Interviewer: The target is a betaproteobacterial acylphosphatase: MNSVLEARRLVISGQVQGVSFRAAMVTEARRHGARGWVRNLTGGQVEAVIGGSGETVALMIAWARRGPPAALVTQVLVEEAQPEALTDYEHFIQIASL

The starting antibody Fv, numbered sequentially along its heavy (HC) and light (LC) chains, is: VH: QVQLKQSDAELVKPGASVKISCKASGYDLTYDESHWVKQKPEQGLDWIGYIDTEFGDTKYNEKFKDKVTLTADKSSSTASMHLNSLTSEDSAVYFCKRPNPFFAYWGQGTTLTVSS VL: DILMTQSHKFMSTSVGDRVSITCKASQDINKHLAWYQQKPGRSPKVLIYSATSRYTGVPDRFTGSGSGTDFTLTISNVQSEDLTDYFCQQTKSSPKTFGVGTKLELK

Folding the sequences together gives this model.
Amino acid sequence: MNSVLEARRLVISGQVQGVSFRAAMVTEARRHGARGWVRNLTGGQVEAVIGGSGETVALMIAWARRGPPAALVTQVLVEEAQPEALTDYEHFIQIASL
Amino acid sequence: QVQLKQSDAELVKPGASVKISCKASGYDLTYDESHWVKQKPEQGLDWIGYIDTEFGDTKYNEKFKDKVTLTADKSSSTASMHLNSLTSEDSAVYFCKRPNPFFAYWGQGTTLTVSS
Amino acid sequence: DILMTQSHKFMSTSVGDRVSITCKASQDINKHLAWYQQKPGRSPKVLIYSATSRYTGVPDRFTGSGSGTDFTLTISNVQSEDLTDYFCQQTKSSPKTFGVGTKLELK
């Protein structure tokens, strides 16, 4: 099966830091076989790059709009990303925050 | 400052087994991939495989699958490479490394010498 | 396995010159290619990732180019410390194979 690798960059706003958002996102990405990374931004947002099949990326975006139970997600900005933004990692990881 | 500290050089006899360790320090990473590379003198670099240090998933270069076993201990931030049934062909410098670009670090290398 | 070919094992150059080291993949790897520098007795260090992105702290004289199967590391204004070994690595699929290396030598 030849799947097209898709990549998207997300900027997630709301009450999304200090609510286990990044850890939950890594767990969710593992469940769906998504690649990429997640970090906190100085302004209070969570930033992620998600890679995978179109279906996997769509499932991850839908999850991000809800977030973990303690989160209050008010906006998810979604942009196209180039495949190289996924890095050389095989899995989805949490990286250093800004 | 991030560091990957590998265990000391080893001198071993043919037929023995050895463990080479790689301990990460200086960063907070909930999930990580420890990649391993072999370098013989005047030869190129051979990619051996990786282990996902959080979930324990592994992938091996077929060339090394019967020689190498990768393990990880999340609590100590240590990944280890076990080499069995050593021969002189296993004499090399072995590196652990992290994928690019985040935390793109290599350990200092561990020299393994297999000699009678 | 994806074979990575560096066609020149040795290249001669002079300080101040411009040199280009090539690397060819046996199949399309998009931009999943890294360039490493290795000095004798030391660990490799990354110069370029994703074919064209310079790693933090790497001097501007190092430039990566290419996509697909043909890749180039260009060193402008070669310095004496640049006279060492350079390896490419494909990072698209396992096994994450390396080129055999190119050694830059003083002419």

Designer: Every structure and binding effect here is a computed prediction, not a measurement.

Interviewer: Does HC Asp32→Tyr help or harm binding?

Designer: It harms predicted binding badly. This CDR-H1 aspartate hydrogen-bonds to target Tyr89. With tyrosine, no reliable pose emerges, perhaps because the ring lacks room.

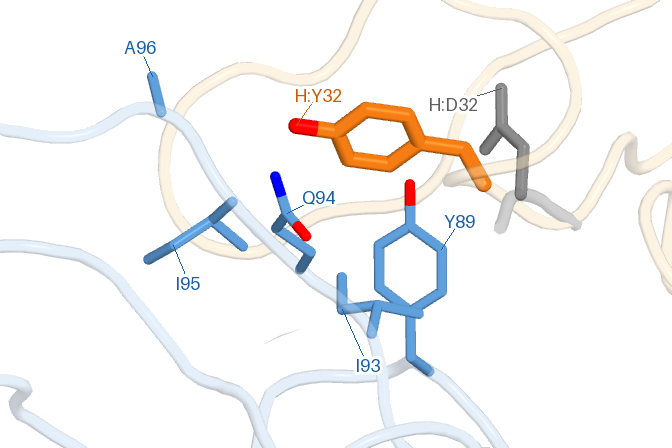
HC Asp32→Tyr overlaid on the earlier pose near target Tyr89 and Ile93, with the old side chain gray, the new orange and the target blue. These views use one predicted model apiece and draw its polar contacts as dashes; some don't hold up in repeat predictions, and the text doesn't count them.

Interviewer: Do LC Asn30→Arg and LC Tyr49→Arg make the association less stable?

Designer: No, it is predicted to be more stable, and this variant becomes the running best. Framework Tyr49 has no lasting contact, whereas arginine forms a salt bridge with target Asp88. Position 30 only grazes the target either way. The binder shifts: HC Tyr31 gains target Ala23 and Gln94, while HC Asp32 loses its hydrogen bond. The charge pairing plausibly helps, but neither mutation is tested alone.

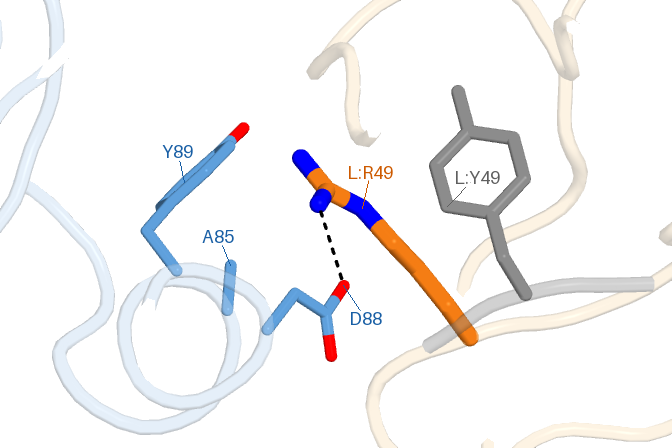
LC Tyr49→Arg with target Ala85, Asp88 and Tyr89.

Interviewer: Is HC Pro99→Ile likely to hurt the interaction?

Designer: Yes, severely, by prediction. Both residues rest against target Tyr89, but the binder moves, HC Tyr31 loses its hold on target Ala23, Val26 and Gln94, and HC Glu33 nears the like-charged target Glu90. Proline's rigidity may shape CDR-H3.

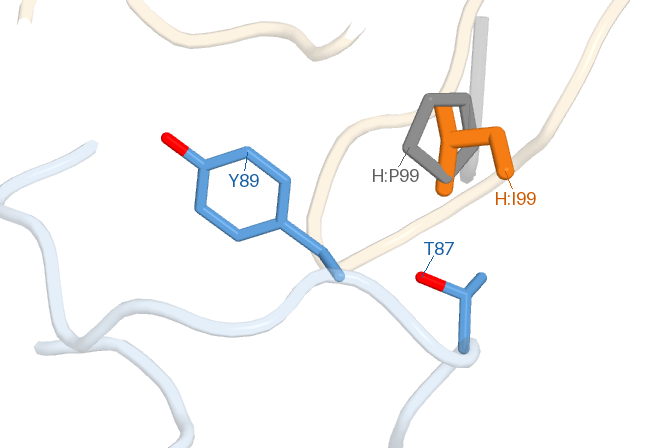
HC Pro99→Ile, overlaid in the new pose, with target Thr87 and Tyr89.

Interviewer: Is LC Arg49→Tyr with LC Lys92→Gly affinity-enhancing, affinity-reducing or neutral?

Designer: Strongly affinity-reducing in the model. The bridge to target Asp88 disappears, as does Lys92's faint touch on target Thr87, and the pose shifts. That supports a role for Arg49, though glycine could also loosen CDR-L3.

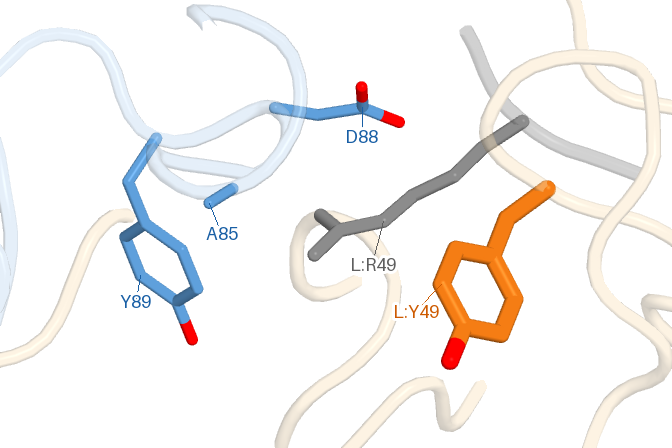
LC Arg49→Tyr with target Asp88 and Tyr89.

Interviewer: Does HC Phe55→Leu help or harm?

Designer: It harms predicted binding. The CDR-H2 ring lies against Val26 and Arg30 on a target helix. Leucine keeps only Arg30, suggesting it covers too little surface.

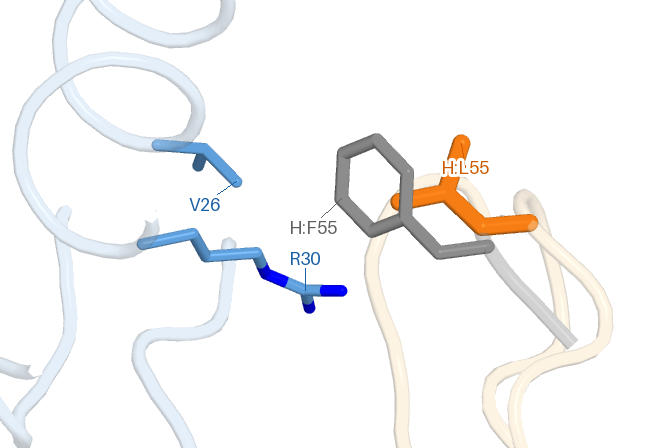
HC Phe55→Leu with target Val26 and Arg30.

Interviewer: Does HC Phe55→Lys destabilize the association?

Designer: Yes, the modelled complex is less stable. Lysine loses target Val26 and merely brushes Arg30. An aromatic face can stack on arginine, whereas another positive charge probably suits it poorly.

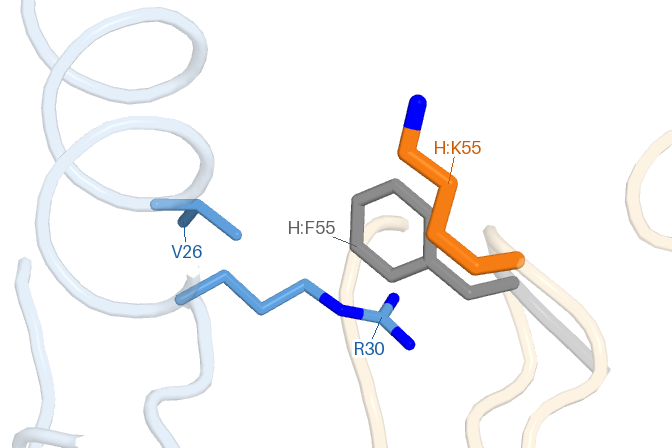
HC Phe55→Lys with target Val26 and Arg30.

Interviewer: Is LC His32→Tyr likely to hurt?

Designer: No, it is predicted to help, and becomes the running best, alongside both arginines. In CDR-L1, histidine hydrogen-bonds to target Thr87 and the Glu84 backbone. Tyrosine gives up those bonds but still nestles against both residues, and HC Pro99 regains contact with target Asp88. The larger ring may simply fit better.

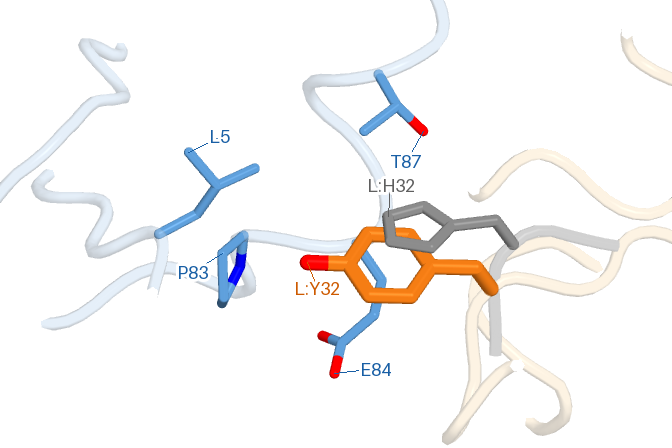
LC His32→Tyr with target Pro83, Glu84 and Thr87.

Interviewer: How would you classify HC Tyr31→Phe with HC Pro99→His?

Designer: Sharply affinity-reducing, as predicted. Tyr31 contacts target Ala23, Val26 and Gln94, while Pro99 sits against target Asp88 and Tyr89. The variant has no dependable pose, so I cannot separate the lost hydroxyl from the lost proline.

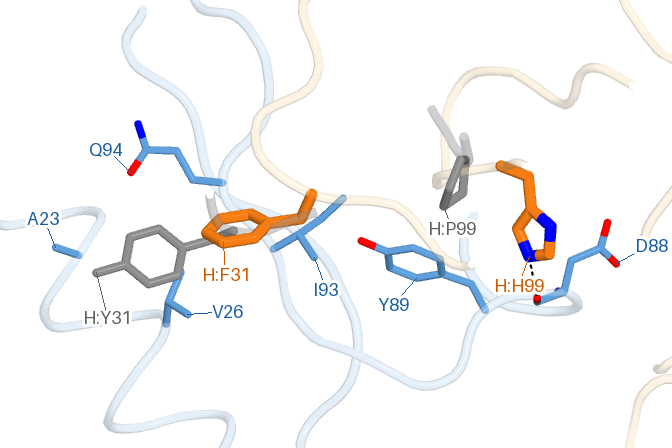
HC Tyr31→Phe and HC Pro99→His with target Val26, Tyr89 and Gln94.

Interviewer: Do HC Pro99→Gln and LC Lys96→Arg help or harm?

Designer: They do great harm to predicted binding. Both new residues hydrogen-bond to the target Asp88 backbone, and arginine retains lysine's salt bridge to target Glu90. Yet the binder shifts, and HC Tyr31 again loses its hold. New hydrogen bonds apparently cannot offset that rearrangement.

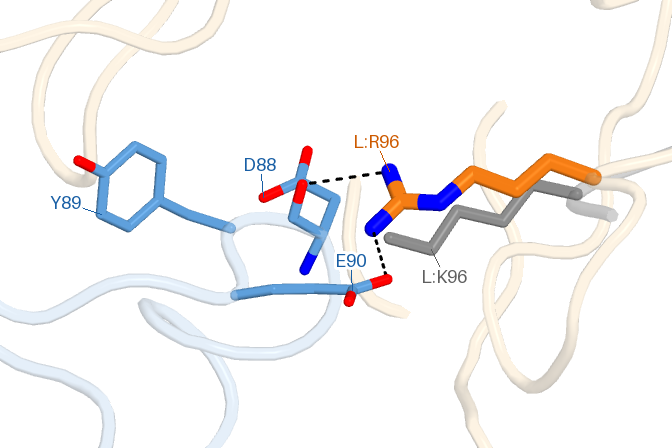
LC Lys96→Arg, overlaid in the new pose, with target Asp88 and Glu90.

Interviewer: With LC Tyr32 now present, does HC Pro99→Ile make the association less stable?

Designer: Yes, far less stable in the prediction. Proline's packing against target Asp88 and Tyr89 gives way to no credible pose. Being hydrophobic seems insufficient here.

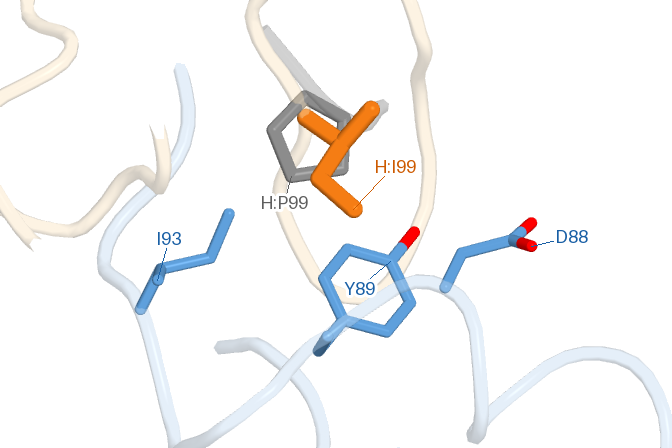
HC Pro99→Ile overlaid on the earlier pose near target Asp88 and Tyr89.

Interviewer: Is HC Phe55→Trp likely to hurt?

Designer: No, the predicted interaction stays about the same, so phenylalanine remains. In the running best it contacts only target Arg30. Tryptophan also reaches target Val26, without evident benefit, suggesting either aromatic ring suffices.

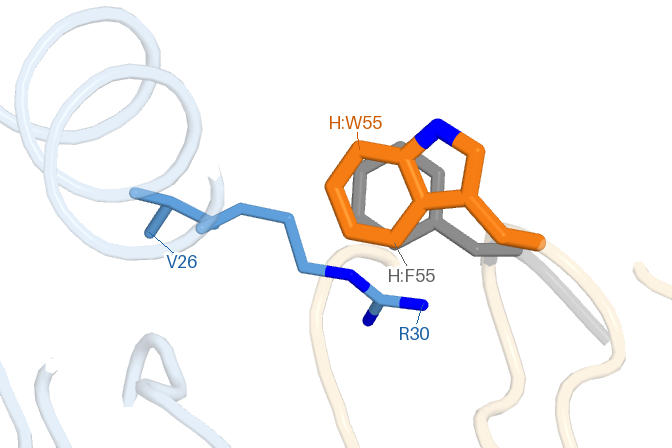
HC Phe55→Trp with target Val26 and Arg30.

Interviewer: Which class fits LC Tyr32→Gln with LC Thr91→Glu?

Designer: Strongly affinity-reducing, by the model. Glutamine keeps target Thr87 but loses Glu84. Glutamate in CDR-L3 hydrogen-bonds to target Thr87, as threonine does, but brings negative charge beside target Asp88. Lost packing and repulsion could both contribute.

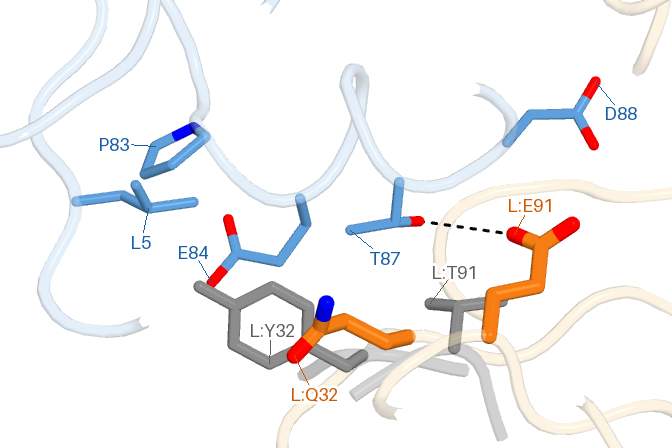
LC Tyr32→Gln and LC Thr91→Glu with target Glu84, Thr87 and Asp88.

Interviewer: Do HC Asp52→His and LC Ser53→Gly help or harm?

Designer: They harm predicted binding. Histidine trades a salt bridge with target Arg30 for packing against target His91, and glycine drops serine's hydrogen bond to target Gln82. Either polar loss might matter.

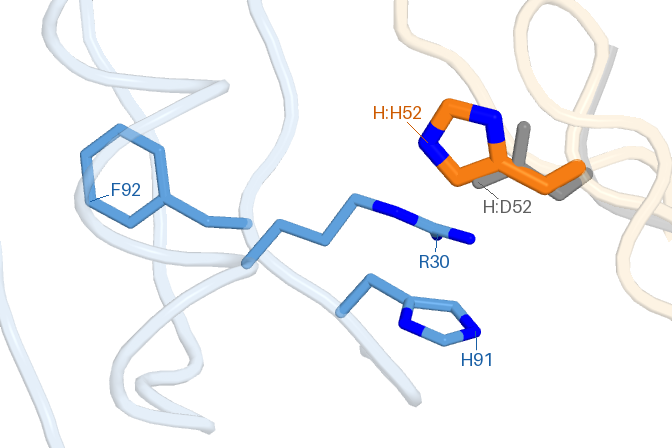
HC Asp52→His with target Arg30 and His91.

Interviewer: Does HC Phe55→Val make the complex less stable?

Designer: Yes, predicted stability falls. Valine scarcely reaches target Arg30, and HC Phe102 loses target Ile95. Together with leucine, lysine and tryptophan, this points to a preference for a broad aromatic face.

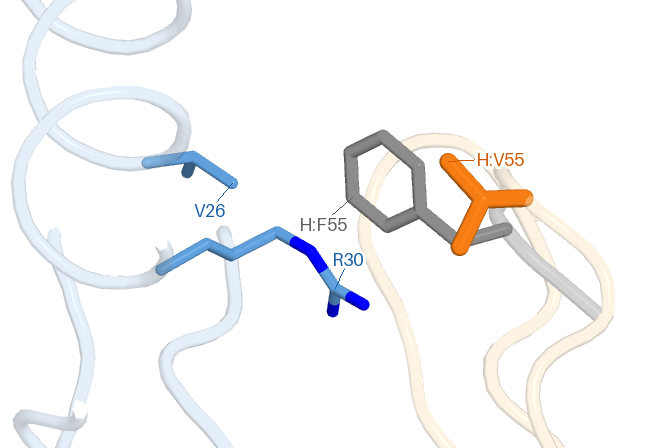
HC Phe55→Val with target Val26 and Arg30.

Interviewer: Are HC Asp32→Glu and HC Phe102→Val likely to hurt?

Designer: Yes, heavily, according to the prediction, which finds no convincing pose. Asp32 only skims target Ile93, but Phe102 in CDR-H3 lies against Trp37, Arg39 and Ile95 of the target. Valine probably cannot fill that space, though the longer acid may contribute.

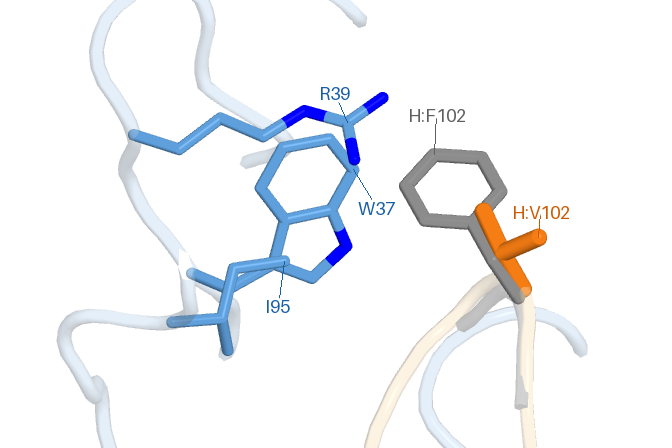
HC Phe102→Val with target Trp37, Arg39 and Ile95.

Interviewer: How do you classify HC Asp32→Trp with HC Glu33→Tyr?

Designer: Greatly affinity-reducing, as modelled, with no trustworthy pose. Glu33 in the running best hydrogen-bonds to the backbone of target Glu90 and His91. Two bulky rings may disrupt that arrangement and crowd the loop.

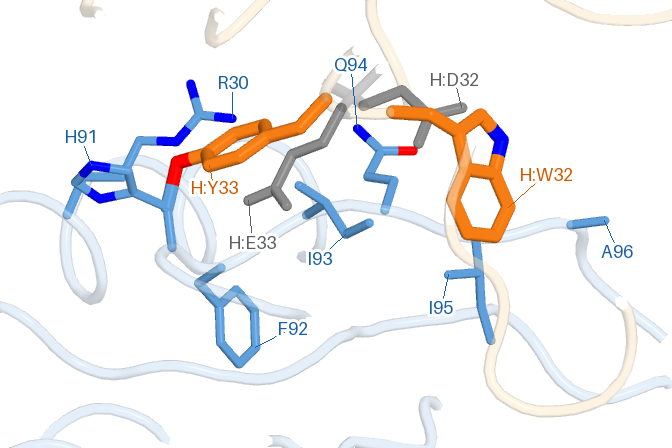
HC Asp32→Trp and HC Glu33→Tyr with target His91 and Ile93.

Interviewer: Do HC Asn100→Arg and LC Tyr32→Gln help or harm?

Designer: They harm predicted binding substantially. Arginine packs against target Ile95, which asparagine only grazes, and glutamine keeps tyrosine's contacts with target Glu84 and Thr87. The contacts don't explain this loss.

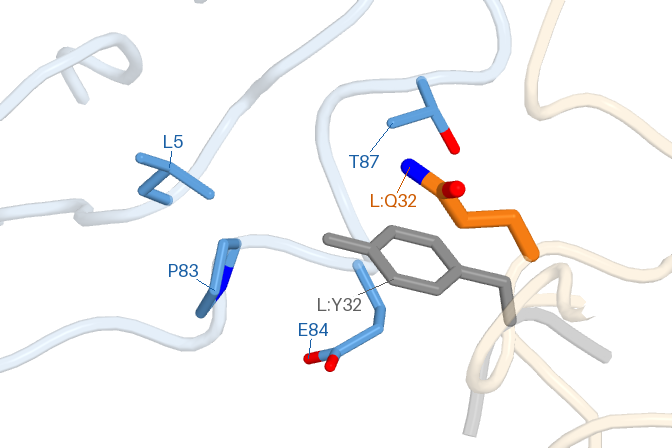
LC Tyr32→Gln with target Glu84 and Thr87.

Interviewer: Do HC Pro101→Val and LC Thr91→Tyr destabilize the association?

Designer: Yes, greatly, in the model. Valine keeps proline's contacts with target Trp37 and Ile95 and adds Tyr89. Tyrosine replaces threonine's hydrogen bonds to target Thr87 with packing and a bond to the Glu84 backbone. Meanwhile LC Arg49 loses its bridge to target Asp88, so added bulk may disturb neighbouring contacts.

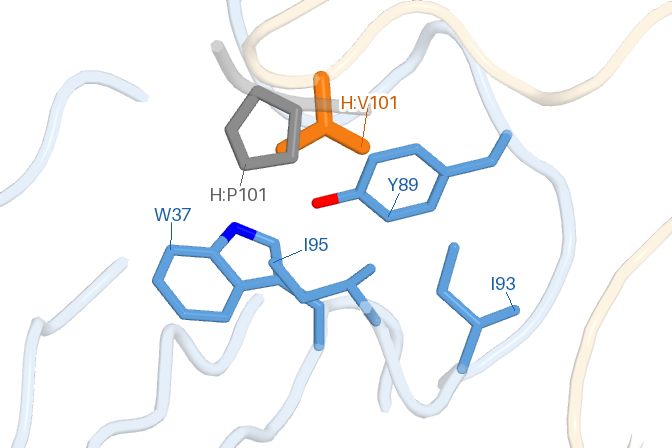
HC Pro101→Val with target Trp37, Tyr89 and Ile95.

Interviewer: Which design comes out best overall?

Designer: The one carrying LC Asn30→Arg, LC His32→Tyr and LC Tyr49→Arg. It is predicted to bind far better than the start, with a confidently modelled interface.

Its sequence is: VH: QVQLKQSDAELVKPGASVKISCKASGYDLTYDESHWVKQKPEQGLDWIGYIDTEFGDTKYNEKFKDKVTLTADKSSSTASMHLNSLTSEDSAVYFCKRPNPFFAYWGQGTTLTVSS VL: DILMTQSHKFMSTSVGDRVSITCKASQDIRKYLAWYQQKPGRSPKVLIRSATSRYTGVPDRFTGSGSGTDFTLTISNVQSEDLTDYFCQQTKSSPKTFGVGTKLELK

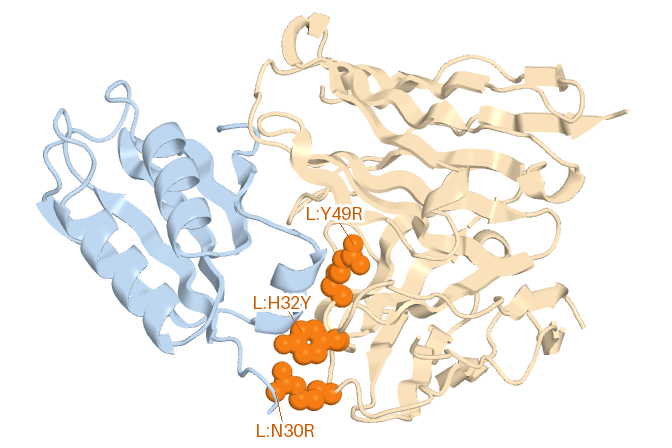
The final complex, target pale blue and binder pale orange, with mutated side chains as orange spheres.

Interviewer: What does this target want from a binder?

Designer: The predictions favor positive charges facing its acidic stretch: LC Arg49 at target Asp88, and HC Lys59 and LC Lys96 at target Glu90. Target Glu84 and Thr87 suit the ring of LC Tyr32, with the small LC Thr91 hydrogen-bonding alongside. Target Arg30 takes an aromatic at HC 55, flanked by HC Asp52 and Asp57.

The modelled interface also rests on HC Pro101 and Phe102 against target Trp37 and Ile95, HC Glu33 bonding to the target backbone, and HC Tyr31 spanning target Ala23, Val26 and Gln94. Evidence for these comes from paired mutations, so their individual importance is less certain.

The predictions argue against replacing HC Pro99, putting bulky rings at HC 32, losing the aromatic at HC 55 and, more tentatively, placing an acid beside target Asp88.